# Changing a nanobody against cardiac myosin light chain-1

Target, cardiac myosin light chain-1 from Callorhinchus milii (possibly one domain): MCDVLCVCVCEFKEAFALFDRTPSNEMKITVGQCGDVIRALGQNPTNAEVMKLLDKPTPEEMNMKMLDFETFLPMLQHISRSKDQG

Starting nanobody, numbered sequentially rather than by an antibody scheme: QVQLVESGGGSVQPGGSLRLSCVVSGYSFTIKKSGWFRQVPGKGLEWVSGIYWDNGRPYYADSVKGRFTISQDNAKNTVYLQMNSLKPEDTAMYYCAANVTDDEPDDGELYWGKGTQVTVSS

Predicted complex (target, then binder):
Amino acid sequence: MCDVLCVCVCEFKEAFALFDRTPSNEMKITVGQCGDVIRALGQNPTNAEVMKLLDKPTPEEMNMKMLDFETFLPMLQHISRSKDQG
Amino acid sequence: QVQLVESGGGSVQPGGSLRLSCVVSGYSFTIKKSGWFRQVPGKGLEWVSGIYWDNGRPYYADSVKGRFTISQDNAKNTVYLQMNSLKPEDTAMYYCAANVTDDEPDDGELYWGKGTQVTVSS
Repeated sequence: MCDVLCVCVCEFKEAFALFDRTPSNEMKITVGQCGDVIRALGQNPTNAEVMKLLDKPTPEEMNMKMLDFETFLPMLQHISRSKDQG
Repeated sequence: QVQLVESGGGSVQPGGSLRLSCVVSGYSFTIKKSGWFRQVPGKGLEWVSGIYWDNGRPYYADSVKGRFTISQDNAKNTVYLQMNSLKPEDTAMYYCAANVTDDEPDDGELYWGKGTQVTVSS
């Protein structure tokens, strides 16, 4: 069903939009939301995997630092590829 | 603060239809976006559909396009999912989600309902 890269990316972007906190729909989430969004898109990373992916952000960065979709997408893809190694 | 309650789930034969409802309630909130996710036991969540509440623009996963319709009723703080031409693979627990703003939206949270079961079997 979602085997065409462009189609899959569009779906991920639409789901990501549900988490966008910005008043002007800038398509940005906080670093702290990253794990929640990954899980909402069908992955089940541990909290440790998420923290490693984000390069161990400080508690301040978790609440204040923003990620756009273009930065988030490779993180999701990395988690997805890790689950395929079995 | 904000609560979401789904209803409308049930059992139906392939080709049938169901309409899910999700009522958002709480103190001093504004819904920006809402949507539906689903989950089969033992699998991860799957995004199904979303809608922007400012203009009513809907979005769908490819697996449900042409069969499902999301809509909202701003006066009732309710989002709907009309599910037509249901298939066995649509069997899942369906969760409503809403991105809301209020005076205290510190986490930018997406609020979730408890889910309503949809079962499609012959």

All structures and binding effects described here are computed, and none has been measured.

## 1. Binder position 99

What does p.Asn99Tyr in CDR3 do to the first parent, the starting design?

Prediction: It is expected to hurt badly. Asn99 lies against target Leu18 and hydrogen-bonds to the backbone of target Leu18 and Asp20. The mutant cannot be reliably placed, perhaps because a bulky ring cannot replace that small amide.

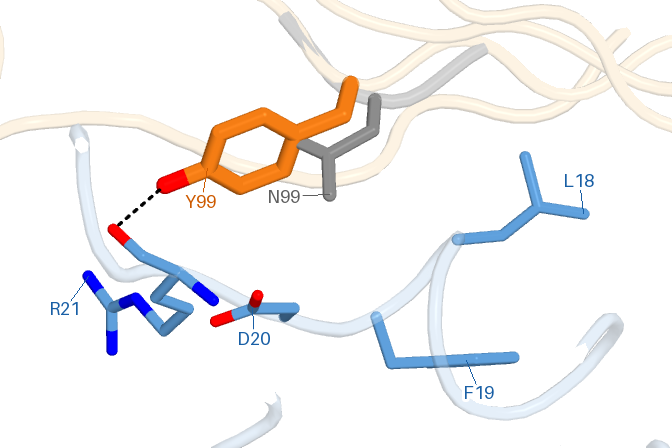
p.Asn99Tyr near target Leu18 and Asp20, with the old side chain gray, the new one orange and target residues blue. These views use one predicted model apiece and draw its polar contacts as dashes; some don't hold up in repeat predictions, and the text doesn't count them.

## 2. Binder positions 35 and 105

How does the parent take p.Gly35Ser in CDR1 with p.Pro105Val in CDR3?

Prediction: The pair is expected to hurt greatly. Gly35 only grazes target Leu18, and Pro105 has no lasting target contact. The mutant's placement is uncertain, and these sparse contacts do not explain the loss.

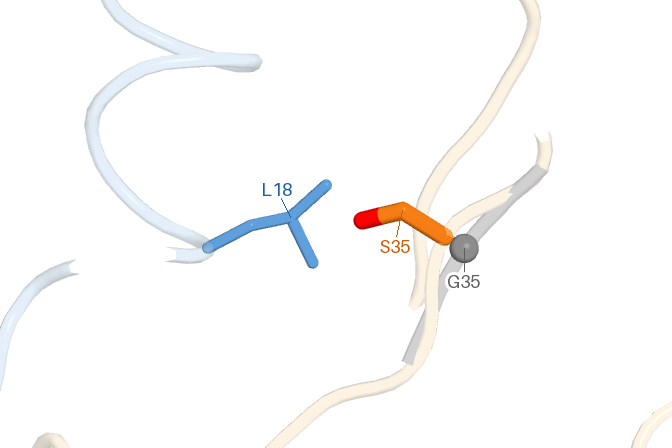
p.Gly35Ser near target Leu18, with the mutant laid onto the parent's pose.

## 3. Binder positions 34 and 52

What follows from p.Ser34Trp in CDR1 and p.Tyr52Ser in CDR2?

Prediction: Together they are expected to hurt. Binder residue 34 just brushes target Leu18 either way, while residue 52 trades a faint contact with target Ala17 for a hydrogen bond to target Glu14. Tryptophan's bulk may be awkward, but neither change is tested alone.

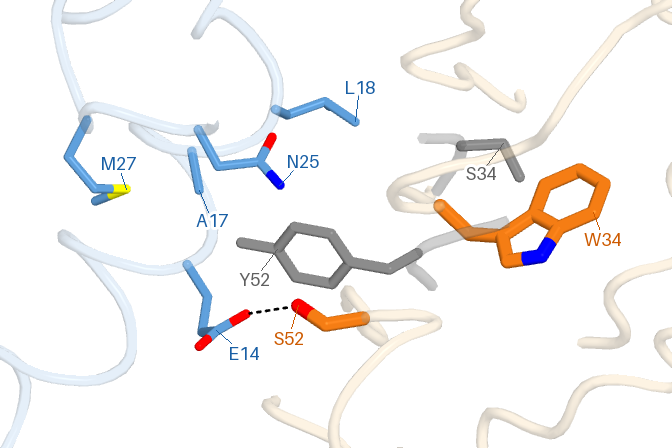
p.Ser34Trp and p.Tyr52Ser near target Glu14, Ala17 and Leu18.

## 4. Binder positions 32 and 107

What about p.Lys32Arg in CDR1 with p.Asp107Tyr in CDR3?

Prediction: This combination is expected to help, and the mutant becomes the parent. Arg32 keeps lysine's hydrogen bond to the target Thr22 backbone and adds bonds to the target's Asp20 backbone and Asn25. Tyr107 skims target Arg21, as aspartate does, and also Pro23, while binder Gly108 gains a backbone-to-backbone bond with target Arg21. Arginine's branched hydrogen-bond donors may suit this loop, though the credit cannot be divided.

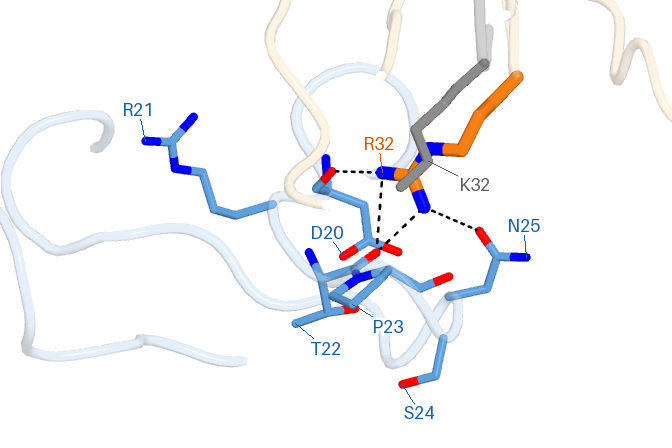
p.Lys32Arg beside target Asp20, Thr22 and Asn25.

## 5. Binder position 33

How does p.Lys33His in CDR1 fare?

Prediction: The change is expected to hurt. His33 preserves the hydrogen bond to the target Ala17 backbone and bonds to target Asn25, but lysine's salt bridge with target Asp20 disappears. Shorter and mostly uncharged, histidine probably suits this acidic spot less well.

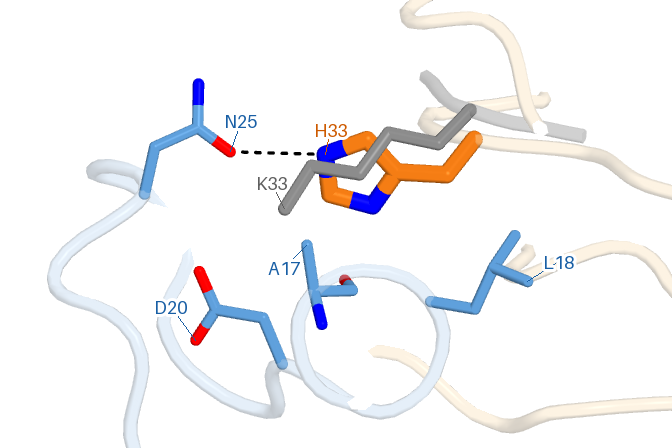
p.Lys33His near target Ala17, Asp20 and Asn25.

## 6. Binder position 33 again

And p.Lys33Ala at the same CDR1 site?

Prediction: Alanine is also expected to hurt. It gives up the bond to target Ala17 and the salt bridge with Asp20, leaving a glancing contact with Leu18. Binder Arg32 loses its bond to target Asp20 too. Both replacements suggest that lysine's reach and charge matter.

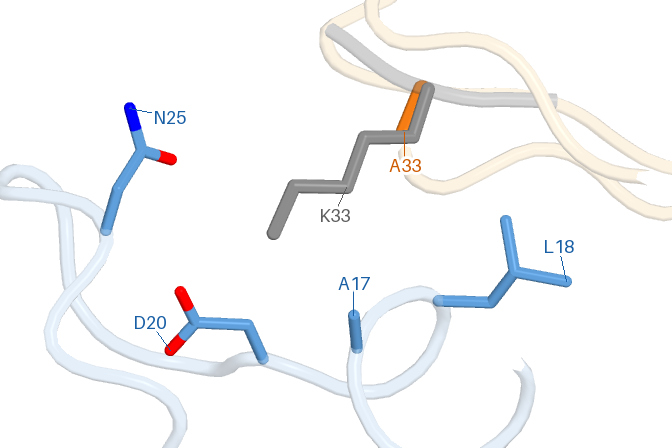
p.Lys33Ala near target Ala17, Leu18 and Asp20.

## 7. Binder position 108

What is the effect of p.Gly108Asp in CDR3?

Prediction: Little difference is expected, so the parent stays. Asp108 retains glycine's backbone bonds with target Arg21 and leans against target Arg21 and Pro23. Binder Arg32 meets target Pro23 but loses its bonds to the target's Asp20 and Thr22 backbone, so gains and losses may cancel.

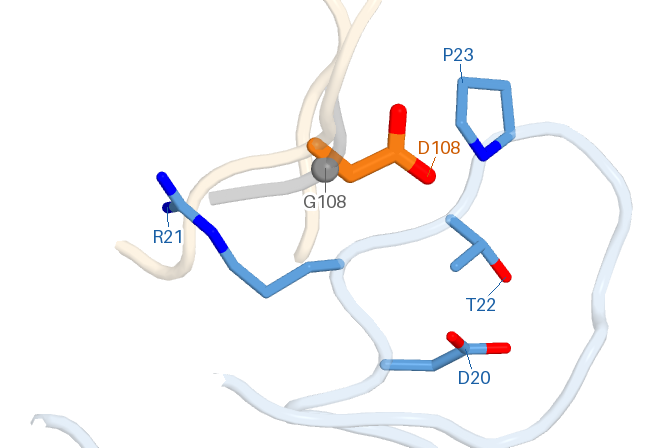
p.Gly108Asp beside target Arg21 and Pro23.

## 8. Binder position 110

Does p.Leu110Ile in CDR3 matter?

Prediction: It is expected to help, making this mutant the parent. Leucine touches target Leu18 and Phe19, whereas isoleucine rests on Phe19 alone. Binder Phe37 shifts a contact from target Ala15 to Phe19, binder Tyr107 settles against target Thr22, and binder Arg32 swaps its bond to the target Asp20 backbone for one to Arg21. Branching closer to the backbone may let neighbors fit better around this hydrophobic helix surface.

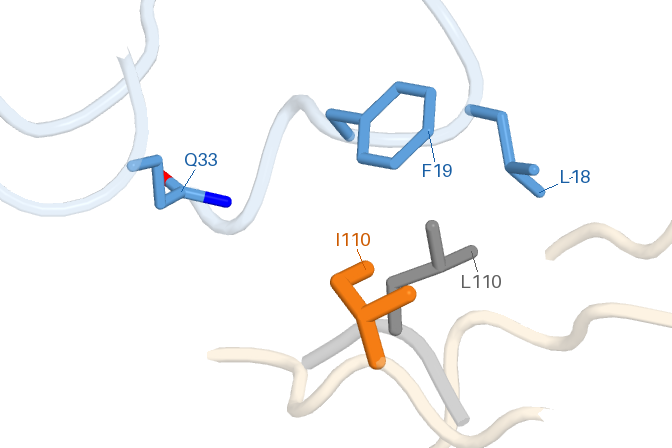
p.Leu110Ile near target Leu18 and Phe19.

## 9. Binder positions 97 and 107

What happens with p.Ala97Arg and p.Tyr107Lys, both in CDR3?

Prediction: They are expected to hurt severely. In the parent, Ala97 grazes target Leu18 and Tyr107 covers target Arg21, Thr22 and Pro23. No dependable binding arrangement emerges for the mutant. Arginine might crowd the hydrophobic patch, or lysine might repel target Arg21.

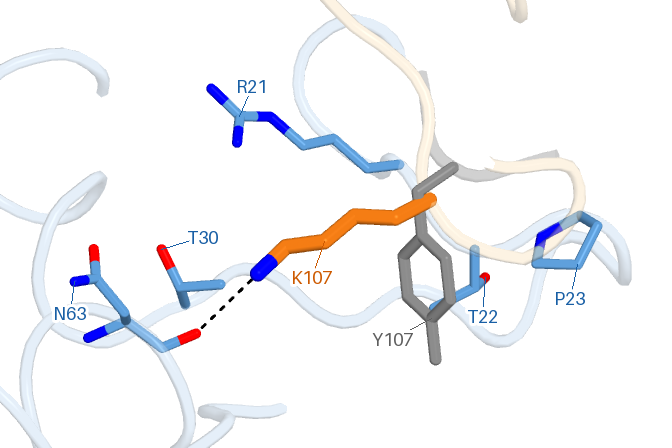
p.Tyr107Lys near target Arg21, Thr22 and Pro23.

## 10. Binder position 108 again

How does p.Gly108Ala in CDR3 compare with the parent?

Prediction: It is expected to make no real difference and is not kept. The backbone bonds with target Arg21 survive. Binder Arg32 gains a salt bridge with target Asp20, while binder Phe37 loses contact with target Phe19, among other shifts. Position 108 seems to work chiefly through its backbone.

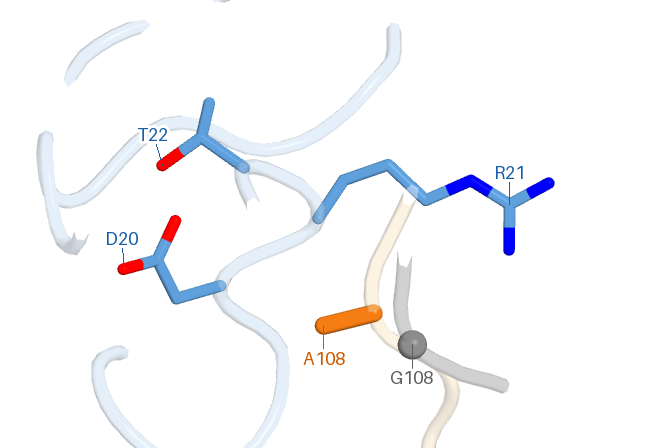
p.Gly108Ala near target Asp20, Arg21 and Thr22.

## 11. Binder position 59

What does p.Tyr59Ser in CDR2 bring?

Prediction: Serine is expected to help, and this mutant takes over as the parent. Tyrosine merely lies against target Glu14. Ser59 keeps that contact and adds a hydrogen bond, while binder Arg57 forms a salt bridge to the same glutamate. Removing the ring plausibly lets polar partners reach this acidic helix residue.

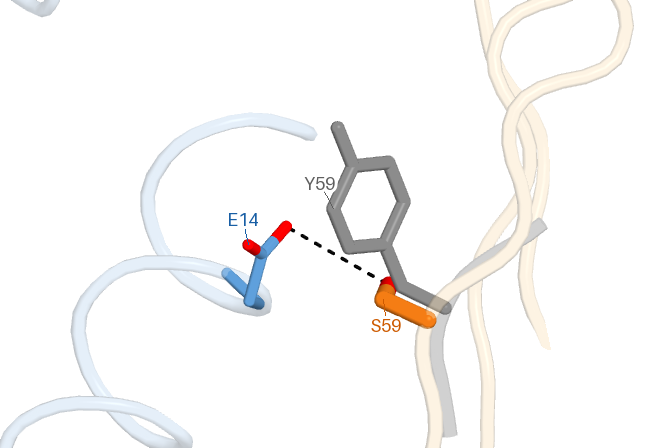
p.Tyr59Ser beside target Glu14.

## 12. Binder position 52

What comes of p.Tyr52Val in CDR2?

Prediction: The effect is expected to be neutral, and the parent stands. Tyr52 lightly touches target Ala17 and Asn25, while valine makes no persistent contact. Binder Lys33 loses its links to target Asp20 and Asn25, salt bridge included. The contacts do not explain why this costs so little, and that bridge may not be the whole of lysine's value.

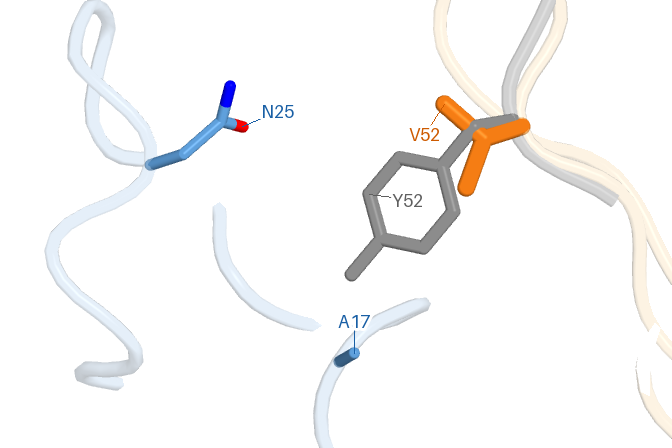
p.Tyr52Val near target Ala17 and Asn25.

## 13. Binder position 107

What does p.Tyr107Phe in CDR3 do?

Prediction: Binding is expected to stay about level, so tyrosine remains. Both rings lie across target Arg21, Thr22 and Pro23, suggesting that the hydroxyl adds little.

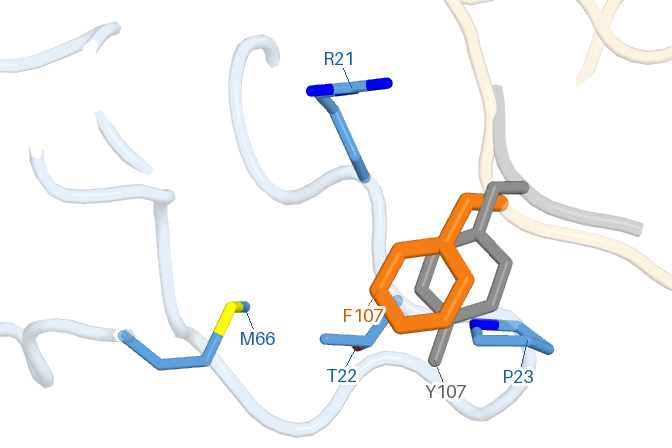
p.Tyr107Phe against target Arg21, Thr22 and Pro23.

## 14. Binder positions 32 and 106

How do p.Arg32Lys in CDR1 and p.Asp106Pro in CDR3 fare together?

Prediction: This mutant is expected to bind less well. Lys32 keeps the bond to the target Thr22 backbone but trades the target's Arg21 and Pro23 for Asp20 and Asn25. Pro106 gives up aspartate's contact with target Pro23 and only skirts Arg21. Binder Lys33 also loses its salt bridge with target Asp20. Either change could be loosening the hold on this loop.

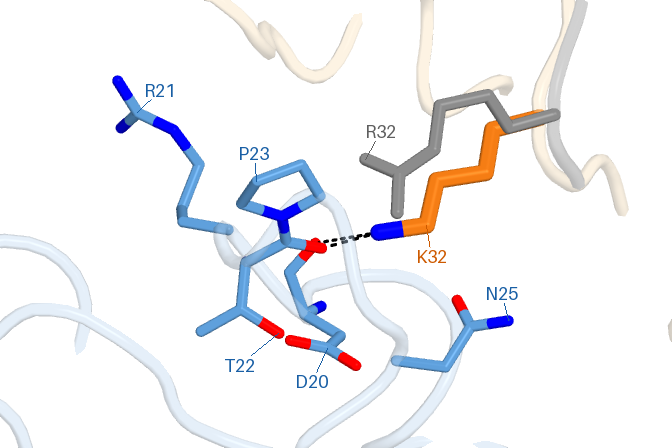
p.Arg32Lys along the target stretch from Asp20 to Asn25.

## 15. Binder position 109

What is the result of p.Glu109Gln in CDR3?

Prediction: No appreciable effect is expected, and glutamate stays. Its salt bridge with target Arg21 dwindles to a light touch with glutamine. The charge pair apparently contributes little, perhaps because water competes for it.

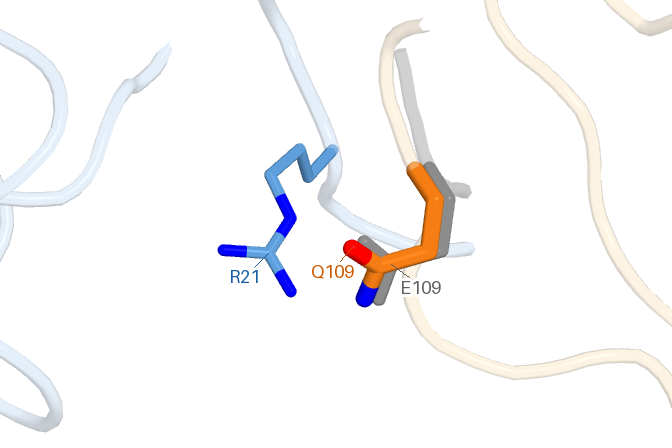
p.Glu109Gln beside target Arg21.

## 16. Binder positions 34 and 106

What about p.Ser34Lys in CDR1 plus p.Asp106Ser in CDR3?

Prediction: These changes are expected to hurt. Lys34, like serine, scarcely reaches target Leu18. Ser106 only brushes target Arg21 and Pro23, where aspartate sits firmly against Pro23. The looser contact or the larger side chain at 34 might be responsible.

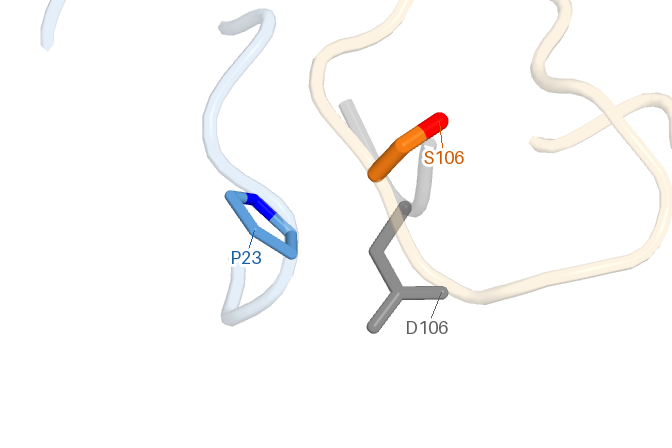
p.Asp106Ser near target Pro23.

## 17. Binder positions 108 and 110

How does the parent respond to p.Gly108Ala with p.Ile110Leu in CDR3?

Prediction: The pairing is expected to hurt. Ala108 keeps the backbone-to-backbone bond with target Arg21, and Leu110 touches target Leu18 again as well as Phe19. Binder Arg32 and Lys33 lose bonds to the backbone of target Arg21 and Asp20, respectively. Leucine is the likelier cause, since in earlier parents alanine alone is neutral and isoleucine alone is expected to help.

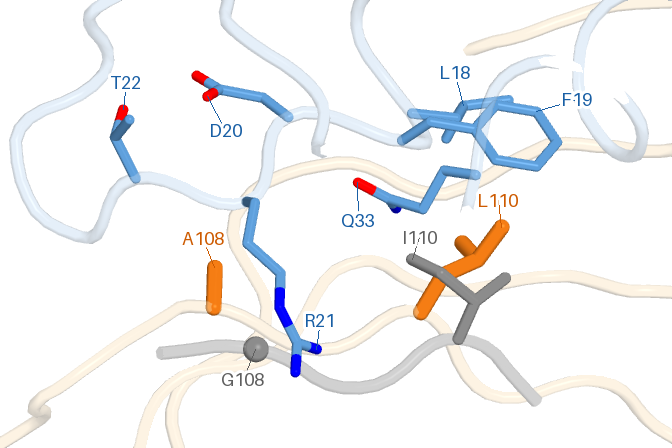
p.Gly108Ala and p.Ile110Leu near target Leu18, Phe19 and Arg21.

## Which design comes out best?

Mutant 11 does, carrying p.Lys32Arg, p.Tyr59Ser, p.Asp107Tyr and p.Leu110Ile. It is predicted to bind far better than the starting design, with a confidently modelled interface.

Final sequence: QVQLVESGGGSVQPGGSLRLSCVVSGYSFTIRKSGWFRQVPGKGLEWVSGIYWDNGRPSYADSVKGRFTISQDNAKNTVYLQMNSLKPEDTAMYYCAANVTDDEPDYGEIYWGKGTQVTVSS

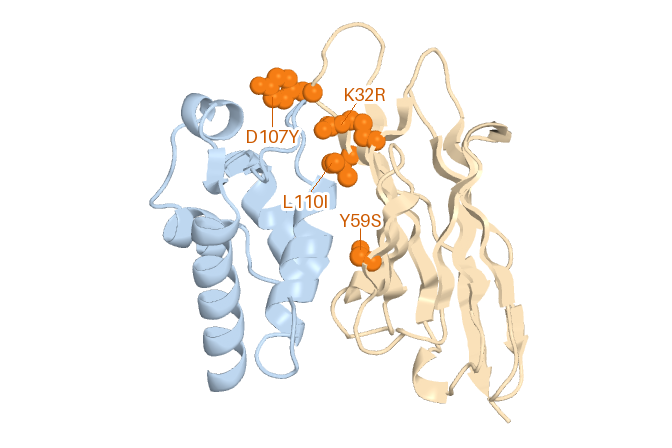
The final complex, with the target pale blue, the binder pale orange and side chains that differ from the start as orange spheres.

## What does this target want from a binder?

On the target's helices, the predictions favor hydrophobic cover for Leu18, Phe19 and Ala40, supplied by binder Ile110 and framework Phe37, Leu45 and Trp112. Isoleucine is preferred to leucine at 110. Binder Trp47 covers target Glu11, Glu14 and Ala15, although no framework position is varied. Target Glu14 appears to want polar partners, with a small hydroxyl side chain at binder position 59 alongside Arg57.

Along the target loop from Asp20 to Asn25, the predictions favor hydrogen-bond donors: a long, positive lysine at binder position 33, a compact asparagine at 99 and arginine at 32. An aromatic ring at 107 suits target Arg21, Thr22 and Pro23, though its benefit is never separated from that of Arg32. The binder backbone at 108 pairs with target Arg21 whether the residue is glycine, alanine or aspartate. Binder positions 52 and 109 tolerate valine and glutamine, respectively.

The predictions argue against tyrosine at binder position 99 and histidine or alanine at 33. Larger residues at 34, 35 or 97, lysine at 107, and replacements for Pro105 or Asp106 also call for caution, although each appears only within an unfavorable pair.